# Recognizing a Helical Surface on an MPN Domain

A nonpolar patch among charged side chains poses a double problem: a partner must shield the hydrocarbon from water while leaving the charges solvated or paired. One such site lies on an MPN domain-containing protein from Clostridia, where helices display methionine, isoleucine and leucine beside lysine and arginine. Its partner here is a 67-residue minibinder.

The target, possibly one domain of the full protein: MSLLSTAALLEEQILDSPQAVVELMAKELSQYDREVFCILNMKNNGQIINMNLVSVGTINASLVIPMEVFKSSILANASAIIGLHNHPSGNVKPSKEDMIVTRKRQKCGQLLGIELLDHIIVGGTNGKMLNMTGRMDWER

The starting binder: MTPQERLLALIQRFIERVEAYKREVEAEVAANGGKENEAPSPDAFSLREVKELIRFLERLYAEVANQ

Folding the sequences together gives this model.
């Protein structure tokens, strides 16, 4: 199972806005009937290195150890990441838990120097940016 | 350096950063009488969680070293 996790055609794509991330990812994520959490590993200039599937249908994807979220990022030598998960219901409203775990992941990124640029909740073709850093900065 | 050696050095640097953070958390726990599994705030890591982060990085180091 892969959510655009590979393929050379994804590498070197430059994402210039949060909306572009949603447009790229929403169709793939919306096809799941359970919660799926993945990350986009990125270079400073906004180019995608790869996508990594972190968890599927877990009891609570938000309980994944924060550092484990960054494993693929460390191995890929990413400068930044964007987190994404879907709500199968289509409702993109973040839960309290979504906010808490995203802030913990943000702190983890700060410790590593691999910035969590944003976290996006997908429902259908819609996306909700949590905007945890206040930056979706493609000039980095 | 080889790509593997560069990655090992990077992971080691991450371990050092998290170890420094662990010392800050230890000082906070000692100063406030907190427990190892209690985070000082909802967004922060408990000492137990910080130790788990270090163990994770050490395991990742070993994985890369065996490649």
């Amino acid at each position: 199972m892969s959510l655009l996790s590979t393929a050379a055609l994804l590498e070197e794509q430059i994402l210039d806005s949060p909306q572009a991330v949603v447009e790229l990812m929403a169709k793939e994520l919306s096809q799941y009937d359970r919660e799926v959490f993945c990350i986009l590993n990125m270079k400073n200039n906004g180019q995608i290195i790869n996508m990594n599937l972190v968890s599927v249908g877990t009891i609570n994807a938000s309980l994944v150890i924060p550092m484990e979220v960054f494993k693929s990022s460390i191995l890929a030598n990413a400068s930044a990441i964007i987190g994404l998960h879907n709500h199968p219901s289509g409702n993109v409203k973040p839960s309290k838990e979504d906010m808490i775990v995203t802030r913990k992941r943000q702190k983890c990124g700060q410790l590593l120097g691999i910035e969590l640029l944003d976290h996006i909740i997908v429902g259908g073709t819609n996306g909700k940016m949590l905007n945890m850093t206040g930056r979706m900065d493609w000039e980095r | 350096m080889t790509p593997q050696e560069r990655l090992l050095a990077l992971i080691q640097r991450f371990i050092e950063r998290v170890e420094a953070y662990k010392r800050e958390v230890e000082a906070e726990v000692a100063a406030n009488g907190g427990k190892e599994n209690e985070a000082p705030s909802p967004d922060a890591f408990s000492l137990r969680e910080v130790k788990e982060l270090i163990r994770f990085l050490e395991r990742l180091y070993a994985e890369v070293a065996n490649q």

All structures and all shifts in binding described here come from computation, not from experiment.

The binder's first helix runs past target Ile74, Leu75, Leu111 and Leu112. A loop faces the target helix bearing Arg103, Lys104 and Lys107, and the second helix covers target Met67 and Lys71. Below, residues numbered up to 64 belong to the binder, and those from 65 onward to the target. Each step is compared with the baseline, the best design so far.

## 1. Leu7→Val/Phe14→Tyr/Phe45→Tyr/Phe56→Ile

Leu7 rests on target Ile74 and Leu75, and Phe14 on Ile74, Leu112 and Ile114. In the loop, Phe45 sits among target Pro66, Lys104, Lys107, Cys108 and Leu111, while Phe56 of the second helix spans Met67, Glu68 and Lys71. With these changes, predicted affinity falls.

Tyr14 keeps the old contacts, and Tyr45 hydrogen-bonds to the Lys104 backbone but leaves Leu111. Val7 only grazes Leu75, and Ile56 retains just Met67. Lost packing may outweigh the new bond, though no single change can be blamed.

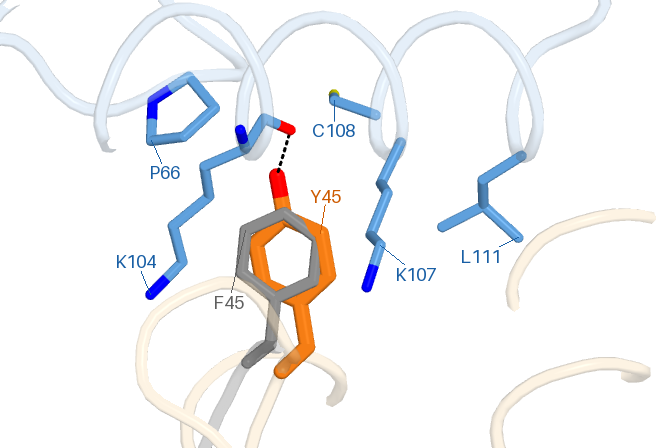
Phe45→Tyr, with the old side chain in gray, the new in orange, and target Pro66, Lys104, Lys107, Cys108 and Leu111 in blue. Here and below, any dashes link polar atoms that lie close in one sampled model; the text goes by what most predictions agree on, which may be fewer bonds.

## 2. Arg17→Trp

From the first helix, Arg17 donates hydrogen bonds to the backbone of target Gln110 and Leu111. Tryptophan here is predicted to diminish binding.

The indole merely brushes Leu111 and Leu112, the hydrogen bonds vanish, and binder Phe45 loses touch with Lys104. A bulky, rigid ring probably fits poorly at this end of the target helix, so the cost need not come from the missing bonds alone.

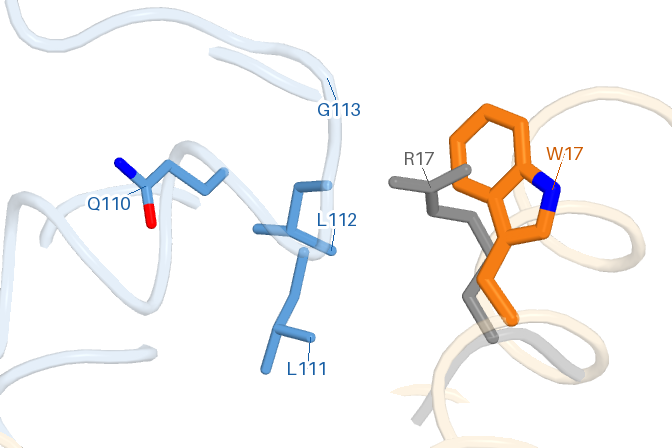
Arg17→Trp beside target Gln110, Leu111, Leu112 and Gly113.

## 3. Ile11→Tyr/Arg17→Lys/Leu53→Val/Phe56→Asp

Ile11 touches target Ile74, Arg17 bonds to the target backbone, and Leu53 and Phe56 both lie against Met67. Computed binding goes down sharply.

The variant cannot be placed reliably on the target, so its contacts are unknown. One plausible cause is Asp56, which would put a carboxylate against nonpolar Met67 and near like-charged Glu68, but the other changes may contribute.

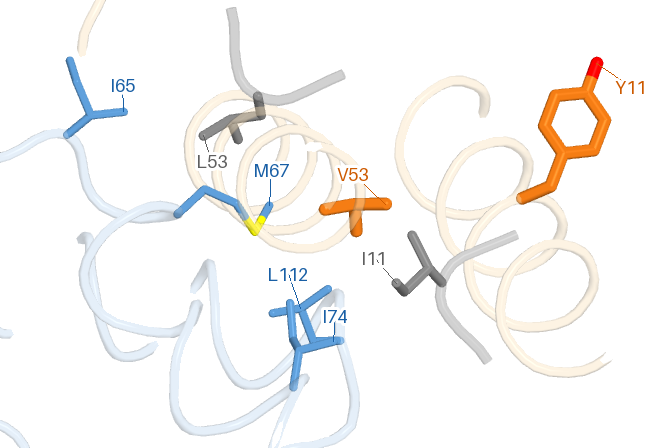
Ile11→Tyr/Leu53→Val, laid onto the baseline's pose, with target Ile65, Met67, Ile74 and Leu112.

## 4. Arg17→Leu/Leu60→Asp

Leu60, on the second helix, nestles among target Lys71, Ile74 and Leu75, while Arg17 reaches the Gln110 and Leu111 backbone. Replacing both is predicted to be very harmful.

No dependable bound arrangement emerges. Burying aspartate against Ile74 and Leu75 would strip water from a charge, making it the likelier culprit, although this step does not separate the changes.

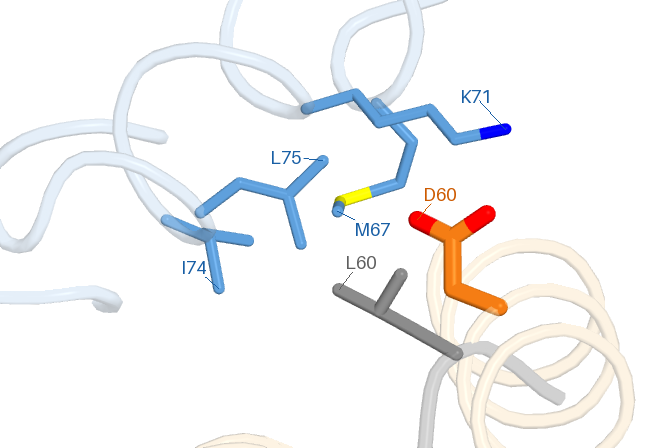
Leu60→Asp among target Met67, Lys71, Ile74 and Leu75.

## 5. Ala44→Met/Leu60→Pro

Ala44 in the loop lightly touches target Lys104, and Leu60 covers Lys71, Ile74 and Leu75. The variant's predicted affinity is lower.

Met44 finds no lasting partner, and Pro60 only skims Leu75. The salt bridge from binder Glu63 to Lys71 disappears, as do the contacts of Leu7 with Ile74 and Asp43 with Arg103. Proline lacks a backbone amide hydrogen and may distort the helix as well as leave the patch uncovered.

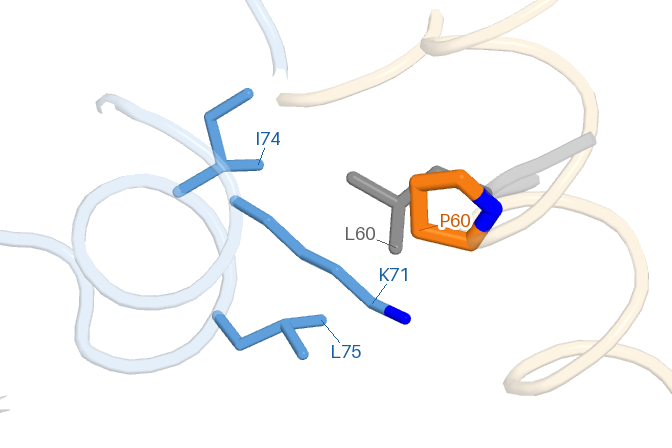
Leu60→Pro facing target Lys71, Ile74 and Leu75.

## 6. Val64→Arg

Near the end of the second helix, Val64 scarcely reaches target Leu75. Arginine leaves computed binding essentially unchanged.

The longer chain lies against Leu75, but Leu7 loses Ile74, and both Leu60 and Glu63 disengage from Lys71. Gains and losses may cancel. The starting design remains the baseline.

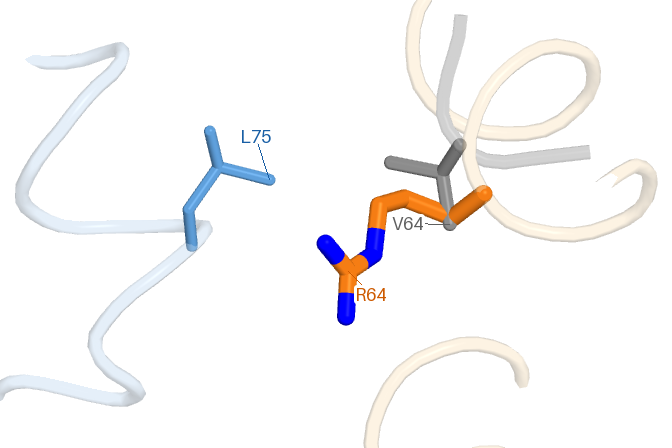
Val64→Arg next to target Leu75.

## 7. Leu10→Ser/Glu52→Met

Leu10 on the first helix grazes target Ile74 and Asn77, and Glu52 on the second has no consistent target contact. Together the changes are predicted to boost binding, and the variant becomes the baseline.

Met52 settles against Met67, while Ser10 only brushes Asn77. Some packing lapses elsewhere: Leu7 with Ile74, Tyr21 with Lys107, and Leu60 with Lys71. Added nonpolar cover for Met67 is a reasonable explanation, though neither change is tested alone.

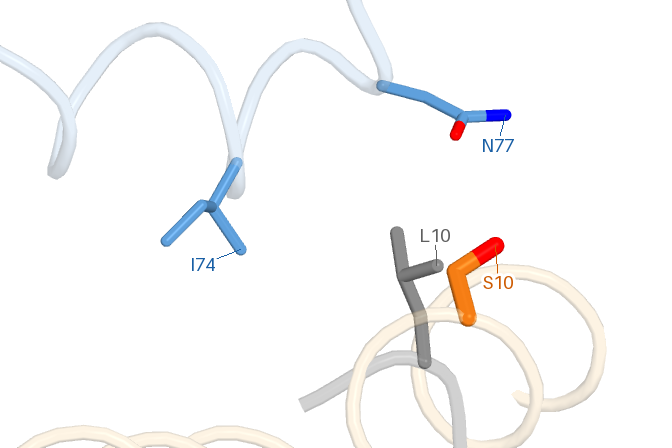
Leu10→Ser near target Ile74 and Asn77.

## 8. Phe56→Leu

In the new baseline, the Phe56 ring lies across target Met67 and Lys71. Predicted affinity falls with leucine.

Leu56 holds Met67 but no longer reaches Lys71. Nonpolar character alone thus seems insufficient: the broad ring probably helps by also covering the hydrocarbon stem of the lysine.

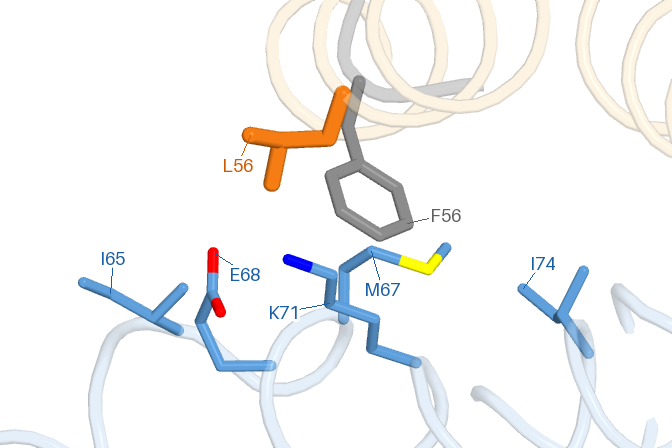
Phe56→Leu with target Ile65, Met67, Glu68, Lys71 and Ile74.

## 9. Leu7→Val/Arg17→Leu/Pro42→Met/Glu49→Gln

Leu7 touches target Leu75, and Arg17 adds contact with Leu112 to its backbone bonds. Loop residue Pro42 rests on Ile100, and Glu49 of the second helix forms a salt bridge with Lys104. This combination is predicted to diminish binding greatly.

The modelled complex is too uncertain to yield contacts. Neutralizing Glu49 removes an ion pair, and replacing proline may loosen the loop, but either explanation remains conjecture.

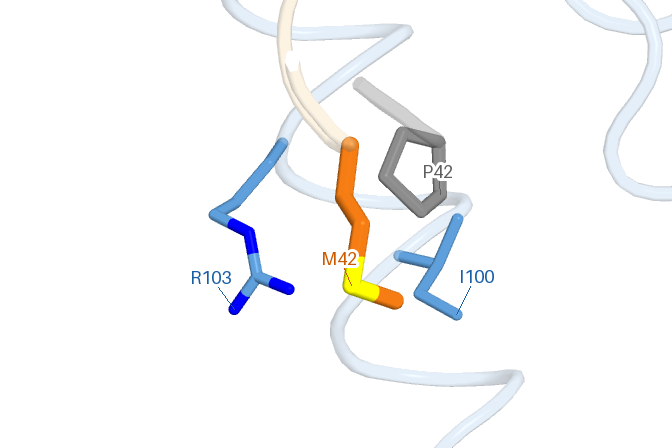
Pro42→Met beside target Ile100 and Arg103.

## 10. Arg17→Thr/Tyr21→Met/Met52→Ser/Leu57→Met

On the first helix, Arg17 bonds to the target backbone and Tyr21 leans on Leu111. On the second, Met52 meets Met67 and Leu57 meets Leu112. Computed binding goes down.

Thr17 hardly reaches Leu111 and Ser52 loses the target, while Met21 keeps Leu111 and Met57 shifts to Met67 and Ile74. Leu7 regains Ile74, and Leu60 and Glu63 regain Lys71, but Ile11, Phe14 and Phe45 each lose some packing. The shortened side chains may cost more than this rearrangement returns.

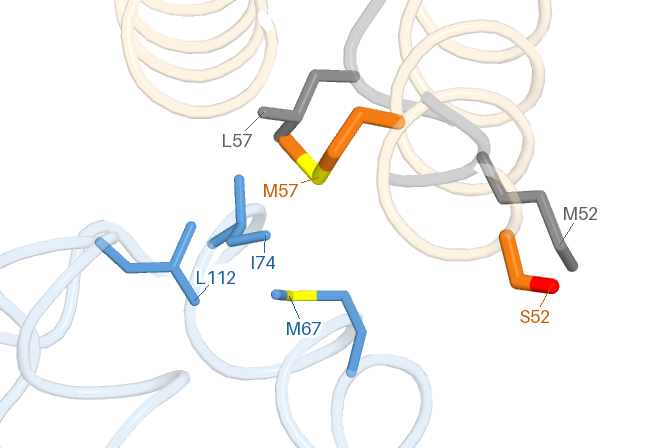
Leu57→Met/Met52→Ser with target Met67, Ile74 and Leu112.

## 11. Asp43→Glu

In the baseline loop, Asp43 lies against target Arg103 and Lys104 and forms a salt bridge with Lys107. Lengthening it by a methylene group is predicted to be helpful, and Glu43 is carried forward.

Glutamate keeps only the Arg103 contact, so the contacts do not explain the gain. The longer acid might suit the loop's shape or its basic surroundings better.

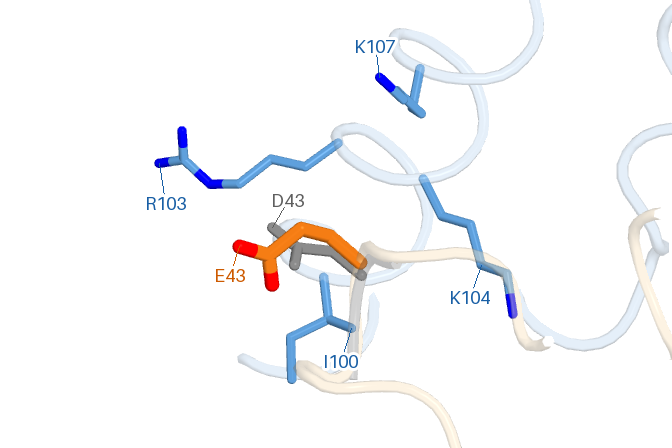
Asp43→Glu facing target Ile100, Arg103, Lys104 and Lys107.

## 12. Ser10→Leu/Phe14→Asn/Glu43→Asp/Phe45→Leu

Ser10 now hydrogen-bonds to target Asn77, Phe14 covers Ile74, Leu112 and Ile114, and Glu43 touches Arg103. Phe45 sits among Pro66, Lys104, Lys107 and Cys108. The set is predicted to be harmless but brings no gain, so the baseline stands.

Asn14 retains only Leu112, Leu10 and Asp43 make glancing contacts, and Leu45 keeps all but Pro66. Arg17 leaves Leu112. New packing by Leu7 on Ile74, and by Phe56 on Glu68 and Ile74, may compensate.

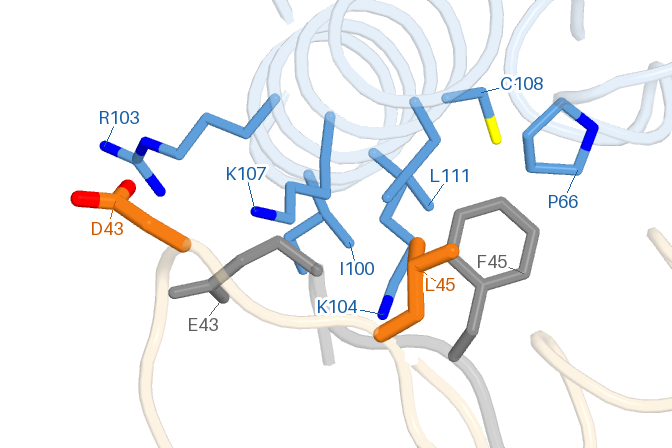
Phe45→Leu/Glu43→Asp with target Pro66, Arg103, Lys104, Lys107, Cys108 and their neighbors.

## 13. Ser10→Leu/Phe14→Lys/Phe45→Leu/Leu53→Phe

Ser10, Phe14 and Phe45 begin with the same partners as in step 12, and Leu53 touches only target Met67. Predicted affinity rises, and all four changes enter the baseline.

Phe53 bridges from Met67 to Cys108, Leu111 and Leu112. Lys14 lays its stem on Ile74 and Leu112 and hydrogen-bonds to the Leu112 backbone. Leu10 meets Asn77, and Leu45 holds Lys104, Lys107 and Cys108. Elsewhere, Phe56 gains Glu68 and Glu63 pairs with Lys71, while Met52 leaves Met67 and Arg17 leaves Leu112.

Since Leu10 and Leu45 also appear in step 12, the advantage plausibly involves Phe53 or Lys14. That variant also lacks Glu43, however, so the comparison isolates nothing.

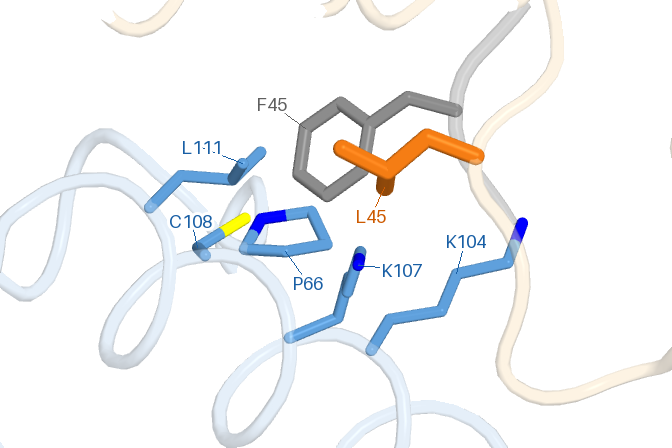
Phe45→Leu among target Pro66, Lys104, Lys107, Cys108 and Leu111.

## 14. Val18→Ile/Leu60→Met

Val18 on the first helix just brushes target Leu111, and Leu60 contacts Lys71, Ile74 and Leu75. Computed binding holds steady, and neither change is kept.

Ile18 meets Leu111 more fully, and Met60 preserves leucine's partners. Unlike aspartate or proline, methionine is both nonpolar and comfortable in a helix, which probably explains its acceptance.

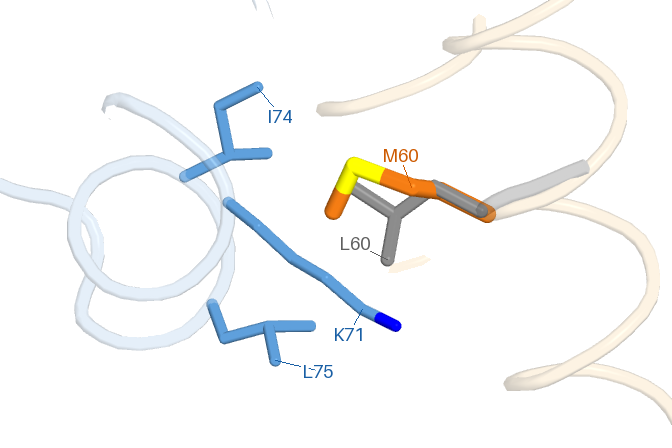
Leu60→Met against target Lys71, Ile74 and Leu75.

## 15. Lys14→Phe/Arg17→Glu/Glu26→Gln/Glu43→Asp

Lys14 and Arg17 bond to the target backbone from Gln110 to Leu112, Glu43 touches Arg103, and Glu26 has no regular target partner. Predicted affinity is about the same, and the baseline stays.

The backbone bonds are gone, although Phe14 still covers Ile74 and Leu112. Glu17 and Asp43 make only marginal contacts, and Gln26 stays unengaged. Leu57 loses Leu112, while Leu7 regains Ile74 and Met52 regains Met67. Either that packing compensates, or the hydrogen bonds offer little over bonds to water.

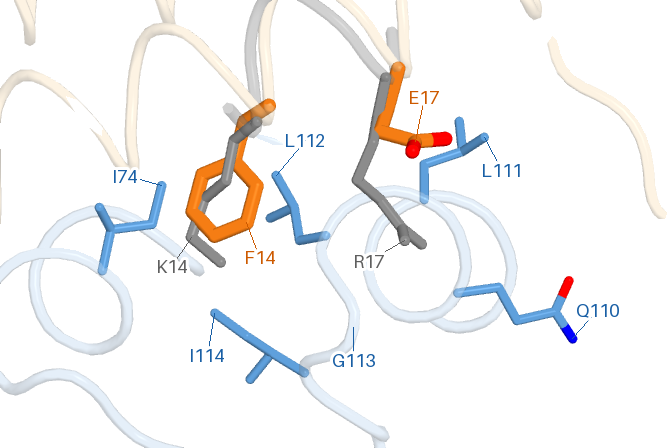
Lys14→Phe/Arg17→Glu with target Ile74 and the stretch from Gln110 to Ile114.

## 16. Leu57→Asn

Leu57 projects from the second helix onto target Leu112. The change is predicted to be harmful.

Asn57 only skirts Ile74 and Leu112, and neighboring Phe56 loses Glu68. Asparagine is not much smaller than leucine, so the likely problem is a polar amide in a hydrocarbon setting.

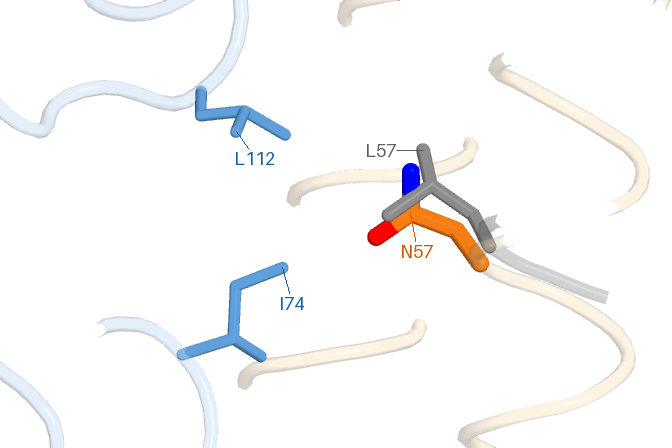
Leu57→Asn near target Ile74 and Leu112.

## 17. Arg17→Leu

Arg17 still hydrogen-bonds to the backbone of target Gln110 and Leu111. With leucine, predicted affinity scarcely moves, and the baseline is retained.

Leu17 merely grazes Leu111, suggesting that these bonds are dispensable in this background. That points toward the accompanying changes in steps 4 and 9, although those start from different baselines.

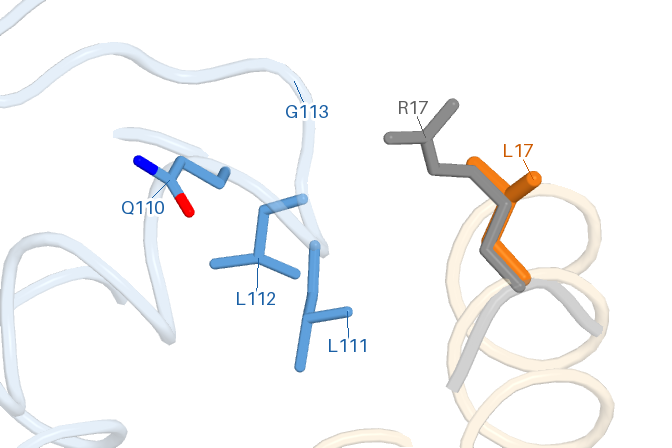
Arg17→Leu beside target Gln110, Leu111, Leu112 and Gly113.

## What the site asks of a binder

The best design is that of step 13, with far higher predicted affinity than the start and a confidently modelled interface. It carries Phe14→Lys/Asp43→Glu/Phe45→Leu/Glu52→Met/Leu53→Phe, position 10 having returned to leucine.

Its sequence: MTPQERLLALIQRKIERVEAYKREVEAEVAANGGKENEAPSPEALSLREVKMFIRFLERLYAEVANQ

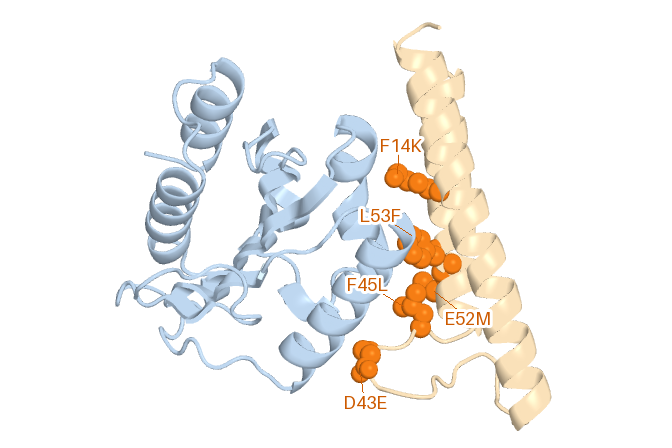
The final complex, with the target pale blue, the binder pale orange, and side chains that differ from the start as orange spheres.

The predictions favor a nonpolar face on the binder's second helix, covering target Met67, Ile74, Leu75 and Leu112. Single changes support phenylalanine at 56 and leucine at 57. Combined changes suggest phenylalanine at 53, leucine or methionine at 60, and perhaps methionine at 52, although its contact is absent from the final model.

Toward the target's basic helix, they favor glutamate over aspartate at binder position 43 and accept leucine or phenylalanine at 45. Pro42 and Glu49 seem prudent to keep, though neither is tested alone. The first helix appears more permissive: position 14 accommodates lysine or phenylalanine, and position 17 can forgo its hydrogen bonds in the final background.

The predictions disfavor tryptophan at 17, smaller side chains at 56 and a polar amide at 57. On the less direct evidence of combined changes, they also argue against proline at 60 and against aspartate at 56 or 60, where a charge would face the target's nonpolar patch.